The target was the Streptomyces killer toxin-like beta/gamma crystallin domain-containing protein.

Target sequence: MKRTVKRSVLSALTTLGAAISLTLVTSPQAHAIDMVECGPSDFLTVNWHIEYGGSWSTEKSCFANAGEFDMDVMGTEWLDSISTGNNRVQWWGDGRWQPDTPIGKNTVYTFPNHPGGVALDWIRIL

Starting nanobody (VHH), numbered sequentially: EVQLVESGGGLVQPGGSLRLSCAASGFIFQFSNMYWVRQAPGKGLEWVSEIDGYDGSTKYPDSVKGRFTISRDNAKNTLYLQMNSLRPEDTAVYYCAKISRRPSGNESAYRGQGTLVTVSS

Here is the predicted structure of the unmutated complex.
């Protein structure tokens, strides 16, 4: 079991109150990482899928600009492949940013030994 | 990065209505659980509403059930709170919120700057 989909709302609200200084009001980046319409080969393309309640949903998401993007959703996120485009890329899964050396530009990165994908919580453009 | 920006607050008389909006970016909105919480002056945070990221089901505490409706527009990455039959005790700063697992390994709550709702004669 990769992750739980349940979290106590009251516990999260208590954490939010105690960590009010964690309000993300500003980004120092001129252009923060965000999802963009797929198509241009320069964009980071992430092929992934969601497992929820025994069902699967295949997803493609594209990104531009440096930063960290939160892939954490209801269910379990599985990374199937990355096409880096004009970006250097890492993902967070299994408790670490990986790979240690970021995936270079113009690279299609796959997981032939993990046909069901690998754990995915965050994506990063460096 | 996760960004949440609330809007739509203001001064309203008891029995009135208001619709709050929350513009979201920096995460997969359409599959994320989203929340409204509020903080009345001098009080702690109170959970107000929840919408499930996958099936869209909603939950409310008894204090607002039947008066408030959470909804979302995934195409616009926007969360809404429709507040009807407002009462003076609904006066608070309202925040939309998201909970995520951070790369540091701990869960964190994100919220915006909030929007003030004042219900007063």
């Amino acid at each position: 079991m990769k992750r739980t989909v349940k979290r106590s709302v009251l516990s999260a609200l208590t954490t939010l109150g105690a960590a009010i200084s964690l309000t993300l009001v500003t980004s120092p980046q001129a252009h923060a990482i965000d999802m963009v319409e797929c198509g241009p080969s320069d964009f980071l393309t992430v092929n992934w899928h969601i497992e929820y309640g025994g069902s699967w949903s295949t997803e493609k998401s594209c990104f531009a600009n440096a930063g960290e993007f939160d892939m954490d959703v209801m269910g379990t996120e599985w990374l199937d492949s990355i096409s880096t485009g004009n970006n250097r890329v890492q993902w967070w899964g299994d408790g670490r940013w990986q790979p240690d050396t970021p995936i270079g530009k113009n690279t299609v990165y796959t997981f032939p030994n993990h046909p069901g994908g690998v754990a995915l919580d965050w994506i990063r453009i460096l | 990065e996760v960004q949440l920006v609330e809007s739509g607050g203001g001064l309203v008389q008891p029995g009135g209505s208001l619709r709050l909006s929350c513009a979201a970016s920096g995460f997969i909105f359409q599959f994320s659980n989203m929340y409204w919480v509020r903080q009345a002056p001098g009080k702690g945070l109170e959970w107000v509403s929840e919408i499930d990221g996958y099936d869209g089901s909603t939950k409310y505490p008894d204090s607002v059930k039947g008066r408030f409706t959470i909804s979302r527009d995934n195409a616009k990455n926007t969360l809404y709170l429709q507040m009807n039959s407002l009462r003076p005790e609904d006066t608070a700063v309202y925040y939309c919120a998201k909970i995520s697992r951070r790369p540091s390994g701990n869960e964190s709550a994100y919220r915006g700057q909030g929007t003030l709702v004042t219900v007063s004669s």

All structures and outcomes described here came from computational prediction of the binding interface, and none was measured.

## Design 1: Y54H and S100Y

Combining Y54H in CDR2 with S100Y in CDR3 was predicted to be damaging, and the starting nanobody remained the running best. Binder Y54 had rested against target Y52, while binder S100 had hydrogen-bonded to target D70. The mutant could not be placed reliably on the target. Histidine offers less aromatic surface, and tyrosine may have been too long to reproduce the serine's bond, but the two effects were not separated.

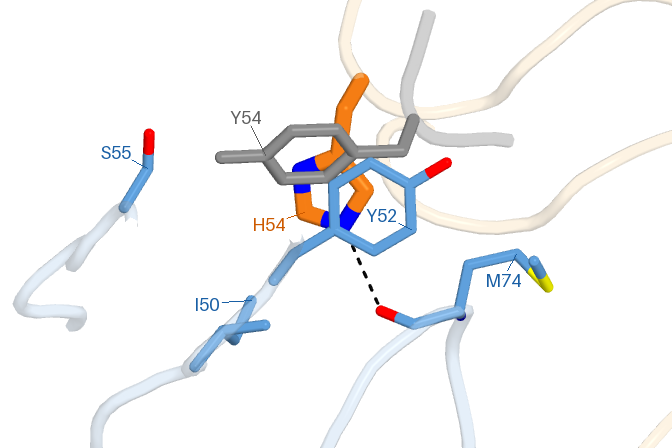
Y54H near target I50, Y52 and M74, with the old side chain in gray, the new one in orange and target residues in blue. Throughout, dashed lines are the polar contacts of just the one model drawn; only those that persist from model to model count as bonds in the text.

## Design 2: I28E and Y54S

I28E in CDR1 and Y54S in CDR2 were together predicted to be damaging and were dropped. Binder I28 had occupied a hydrophobic patch formed by target M35, W48, F69, M71 and V73. No dependable pose emerged for the mutant. A carboxylate would probably be costly to bury in that patch, and serine lacks the ring with which binder Y54 had met target Y52.

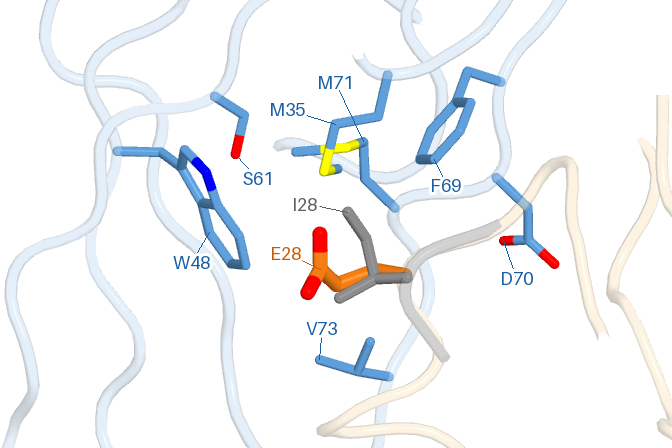
I28E among target M35, W48, F69, M71 and V73.

## Design 3: E50K and P103G

The prediction for E50K in CDR2 with P103G in CDR3 was damaging, so neither was kept. Binder E50 had only grazed target V9, whereas binder P103 had nestled against target W92, W97 and W122. The mutant's binding mode was uncertain. Glycine removes the proline ring and loosens the loop, which could explain the result, although the charge reversal may also have contributed.

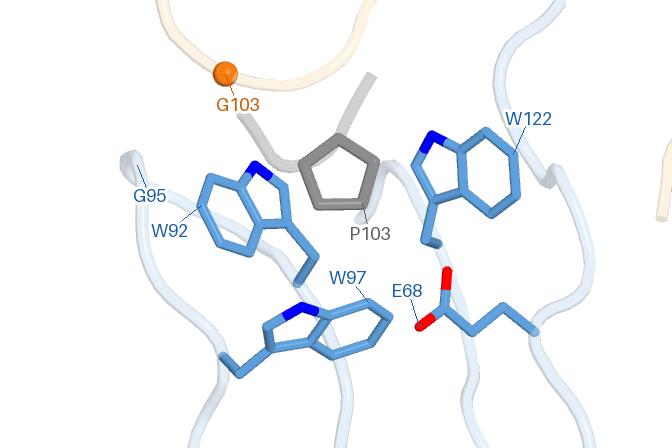
P103G laid onto the earlier design's pose, near target W92, W97 and W122.

## Design 4: I28V and S108T

I28V in CDR1 with S108T in CDR3 was predicted to be tolerated, leaving the running best unchanged. Valine lost the isoleucine's contact with target M35 but retained W48, F69, M71 and V73, and added a main-chain hydrogen bond with target D70. A smaller branched hydrophobe thus appeared sufficient for this patch. Binder position 108 made no persistent contact as either serine or threonine.

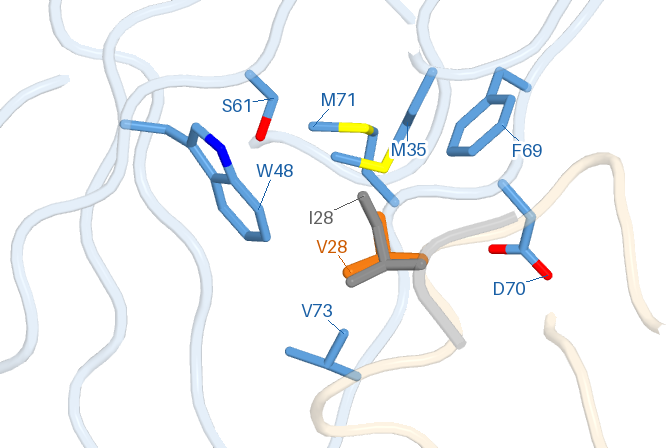
I28V beside target M35, W48, F69, D70, M71 and V73.

## Design 5: I28N and Y35M

The CDR1 mutations I28N and Y35M were predicted to be damaging as a pair and were discarded. No reliable complex was obtained, so only the old contacts offered clues. Asparagine put a polar amide where binder I28 had met the hydrophobic patch around target W48. Methionine replaced the ring that binder Y35 had laid against V9 in the target's N-terminal helix. Either could have disturbed the fit.

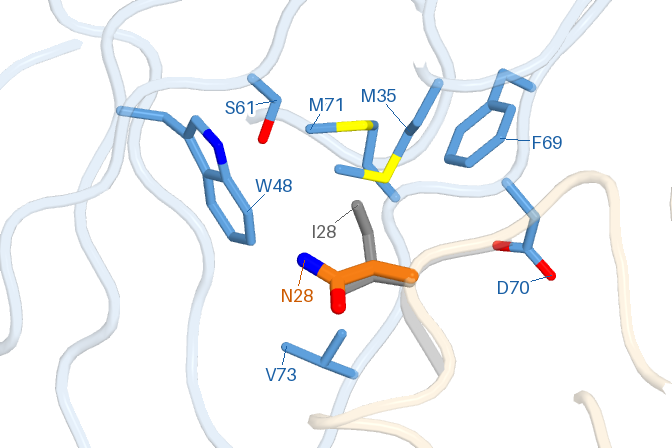
I28N superimposed on the earlier design's pose, with target M35, W48, F69, M71 and V73.

## Design 6: G26K and F31H

G26K and F31H, both in CDR1, were predicted to be tolerated but were not carried forward. Like the glycine before it, binder K26 only skimmed the surface around target D34, F69 and D70. Binder H31 lost the phenylalanine's contact with target E59, yet preserved packing against target I50 and V73 and the main-chain hydrogen bond with M74. Another flat ring could apparently do much the same job.

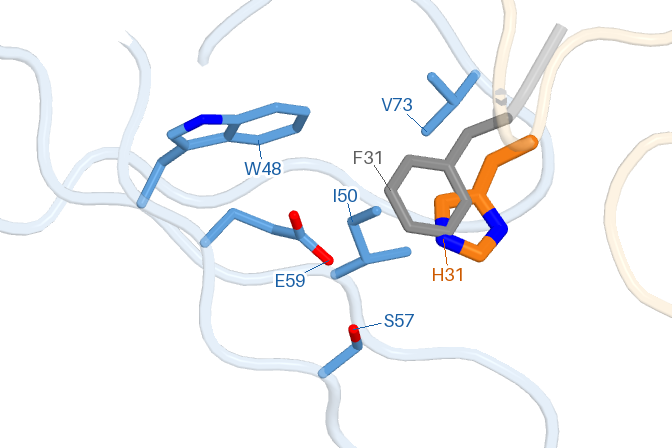
F31H next to target W48, I50, E59 and V73.

## Design 7: I28F and F31Q

A damaging effect was predicted for I28F with F31Q, both in CDR1, and the starting nanobody was retained. The mutant had no trustworthy pose. Although hydrophobic, phenylalanine may have been too bulky for the site that binder I28 filled beside target W48 and F69. Glutamine also removed the ring that had covered target I50 and V73, so neither mutation could be singled out.

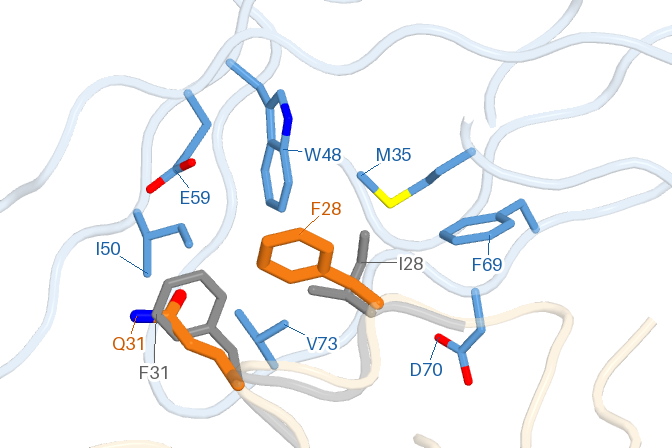
I28F and F31Q with target W48, I50, E59, F69 and V73.

## Design 8: I28V and R102V

I28V in CDR1 with R102V in CDR3 was predicted to be advantageous, and this design became the running best. Binder V28 again gave up target M35, kept the rest of the patch and formed a main-chain hydrogen bond with target D70. Binder V2 also gained contact with target D70. Binder R102 had brushed target W122, and valine touched W92 and W122 only lightly. Because I28V had brought no gain in design 4, R102V or the combination may have mattered, but the faint contacts at position 102 did not explain how.

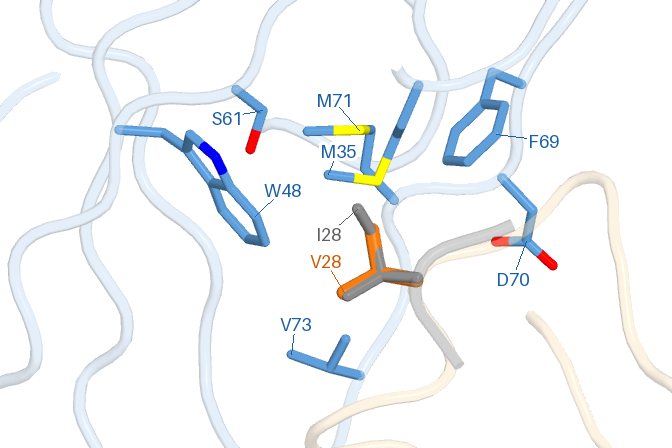
I28V and the surrounding target residues, including W48, F69, D70 and V73.

## Design 9: R101K and V102R

Within CDR3, R101K plus the reversion V102R was predicted to be damaging, leaving design 8 as the running best. Lysine preserved the backbone hydrogen bond to target D72 and the salt bridge with target D121, and avoided the arginine's close approach to the like-charged target R3. Binder R102 grazed target W122 but no longer W92. The pose shifted, and these local contacts did not account for the decline.

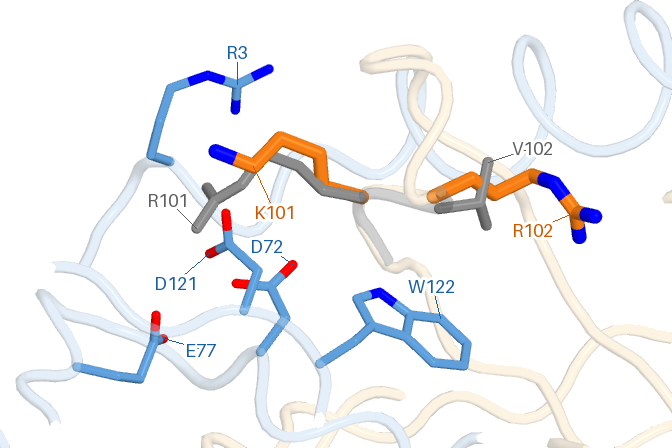
R101K and V102R near target R3, D72, D121 and W122.

## Design 10: G53F and G105W

G53F in CDR2 and G105W in CDR3 were jointly predicted to be damaging and were not adopted. Binder F53 reached target Y52 and M74, where glycine had made no lasting contact. Binder W105 found no steady partner, losing the glycine's slight touch on target W92. The nanobody also moved, separating binder V28 from target F69 and binder I99 from target A12, and breaking the hydrogen bond from binder K98 to the target D72 backbone. These losses plausibly outweighed the new packing.

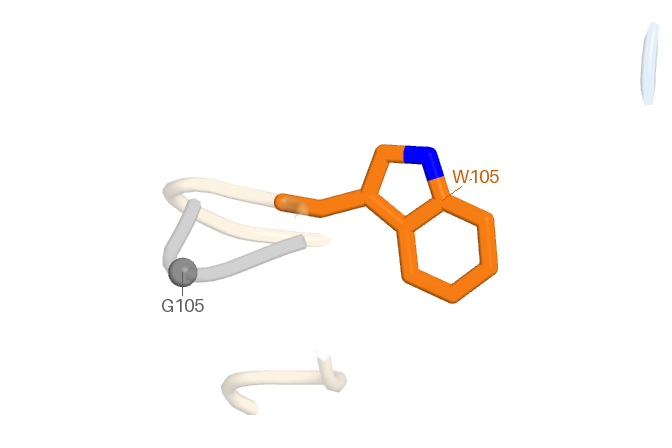
G105W, with no target residue close enough to be drawn.

## Design 11: F31L and A109F

Pairing F31L in CDR1 with A109F in CDR3 was predicted to be damaging, so design 8 stood. Binder L31 contacted target W48, I50 and V73 but lost E59 and the main-chain bond with M74. Binder F109 pressed against target L13, whereas alanine had lightly touched L16. In the altered pose, binder Y35 and I99 left target V9 and A12, respectively, for L10, and binder D52 formed a salt bridge with target R7. The rearranged helix contacts apparently did not make up for those lost.

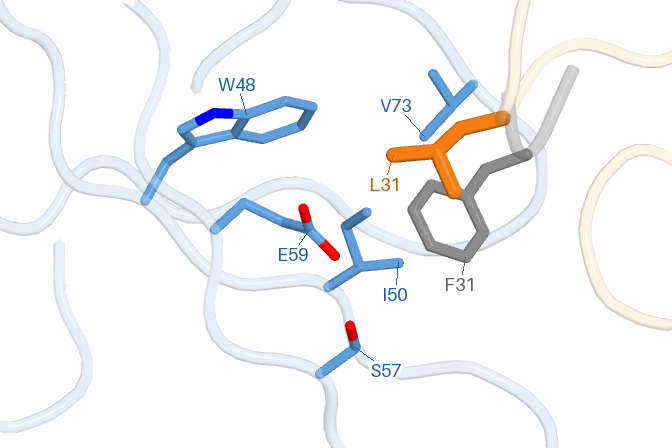
F31L alongside target W48, I50, E59 and V73.

## Design 12: V28I and S32F

The CDR1 mutations V28I and S32F were predicted to be severely damaging and were rejected. No credible pose was found. Binder V28 had held the hydrophobic patch and bonded to the target D70 backbone, while binder S32 had lain at the edge of target D72 and V73. Since the starting nanobody accommodated isoleucine, crowding by the new phenylalanine was the likelier cause, although S32F was not tested alone.

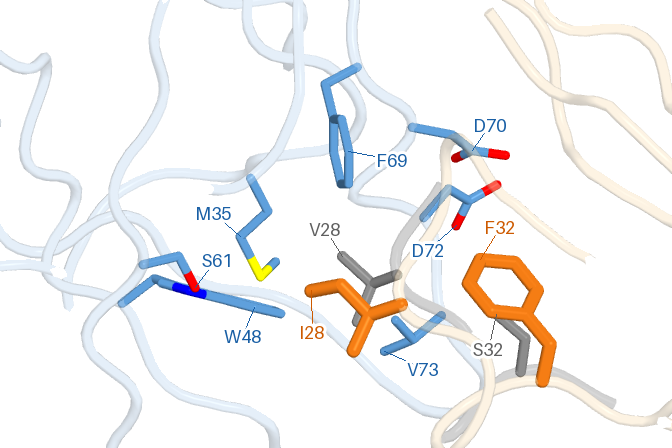
V28I and S32F with target W48, F69, D70, D72 and V73.

## Design 13: V102R and P103S

V102R with P103S in CDR3 was predicted to be advantageous, and both were carried into a new running best. Where valine had made only marginal contact, binder R102 formed a salt bridge with target D70 and lay against D121 and W122. Binder S103 exchanged the proline's tryptophan contacts for backbone and side-chain hydrogen bonds to target D121.

As the pose shifted, binder W47 met target K6 and binder S100 met target D72. Binder K98 lost its bonds to target D70 and D72, and binder I99 left target A12. V102R had been part of a damaging pair in design 9, suggesting that arginine suited this acidic surface only with the appropriate neighbours in the loop.

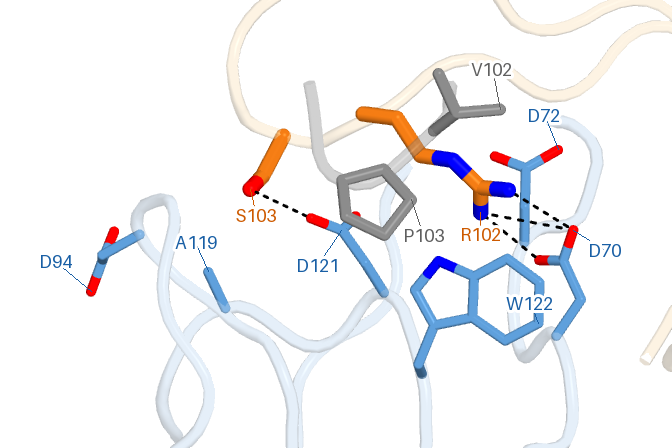
P103S and V102R, with the old binder laid onto the new pose, near target D70, D72, D121 and W122.

## Design 14: E107L and A109G

The CDR3 pair E107L and A109G was predicted to be strongly damaging, and design 13 remained the running best. Binder E107 had skimmed target A12 and L16, and leucine made no sustained contact. Binder A109 had fitted against target A12 and L13, but glycine only brushed L16, L22 and T23 in a displaced pose. Losing the methyl group may have loosened the hold on the helix, though removal of the charge could also have mattered.

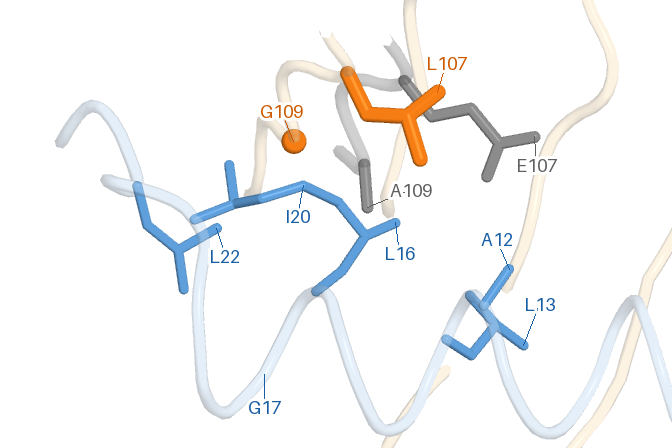
A109G and E107L beside target A12, L13, L16 and L22.

## Design 15: E107F and S108Y

For E107F with S108Y, also in CDR3, the prediction was highly damaging, and neither was retained. Both original residues had been in light contact with target L16. Binder F107 now reached target V5 and binder Y108 reached target W122, but the binder's framework residues V37 and W47 lost target L13 and K6, respectively. The large rings may have gained their contacts at the expense of the helix's seat on the framework.

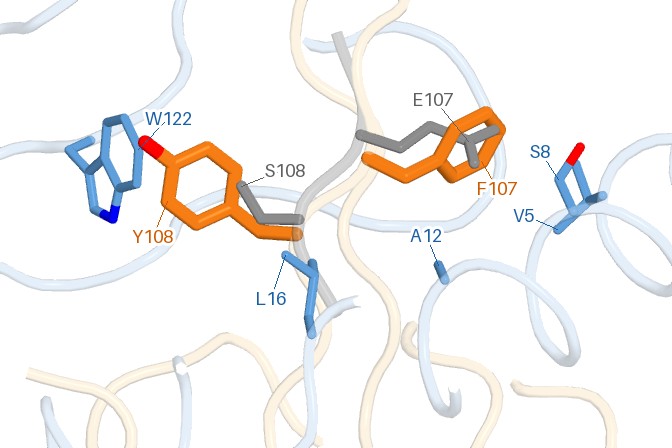
E107F and S108Y near target V5, A12, L16 and W122.

## Design 16: N33I and R101H

N33I in CDR1 with R101H in CDR3 was predicted to be advantageous, and both were kept. Binder position 33 still contacted target M74, now with a nonpolar side chain that plausibly suited methionine better. Binder H101 retained the backbone hydrogen bond to target D72, which did not require an arginine side chain. Elsewhere, binder D52 gained contact with target M74, binder I99 regained target A12, and binder S103 hydrogen-bonded to the target D94 backbone. The gain could not be assigned to either mutation alone.

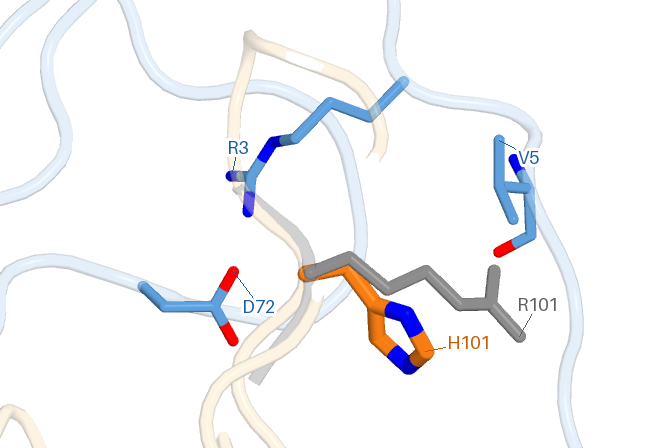
R101H with target R3, V5 and D72.

## Final design and target preferences

Design 16 was the overall best, and its predicted interface was far better than that of the starting nanobody. It carried I28V, N33I, R101H and P103S.

Final sequence: EVQLVESGGGLVQPGGSLRLSCAASGFVFQFSIMYWVRQAPGKGLEWVSEIDGYDGSTKYPDSVKGRFTISRDNAKNTLYLQMNSLRPEDTAVYYCAKISHRSSGNESAYRGQGTLVTVSS

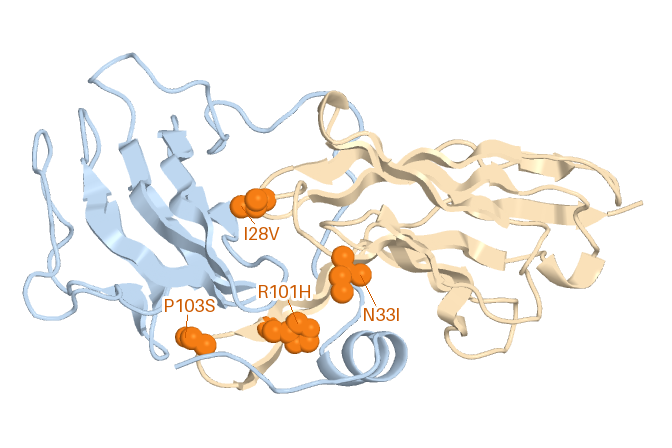
The final complex, with the target in pale blue, the binder in pale orange and side chains that differ from the start as orange spheres.

In CDR1, the predictions favored a compact branched hydrophobe at binder position 28, facing target W48, M71 and V73, and a flat ring at 31, facing target I50 and V73. Main-chain bonds to target D70 and M74 accompanied this packing. The best design also had a small residue at 32, with binder I33 and Y54 against target M74.

In CDR3, they favored polar partners for the target's acidic surface: binder K98 for target D72, binder S100 and R102 for target D70, and binder S103 for target D121. The target helix, from V9 to L16, was best matched by nonpolar surface from binder Y35, V37, L45, W47, I99 and A109. Binder E107 formed a salt bridge with target R7 in the final complex, and both designs that replaced it fared very poorly.

The predictions disfavored designs with polar or aromatic residues at binder position 28, no ring at 31, added bulk at 32, 53 or 105, large rings at 107 and 108, or replacement of Y54 or A109. Because mutations were made in pairs, these single-position preferences remained inferences. New packing from large side chains repeatedly failed to pay off when existing helix contacts were lost.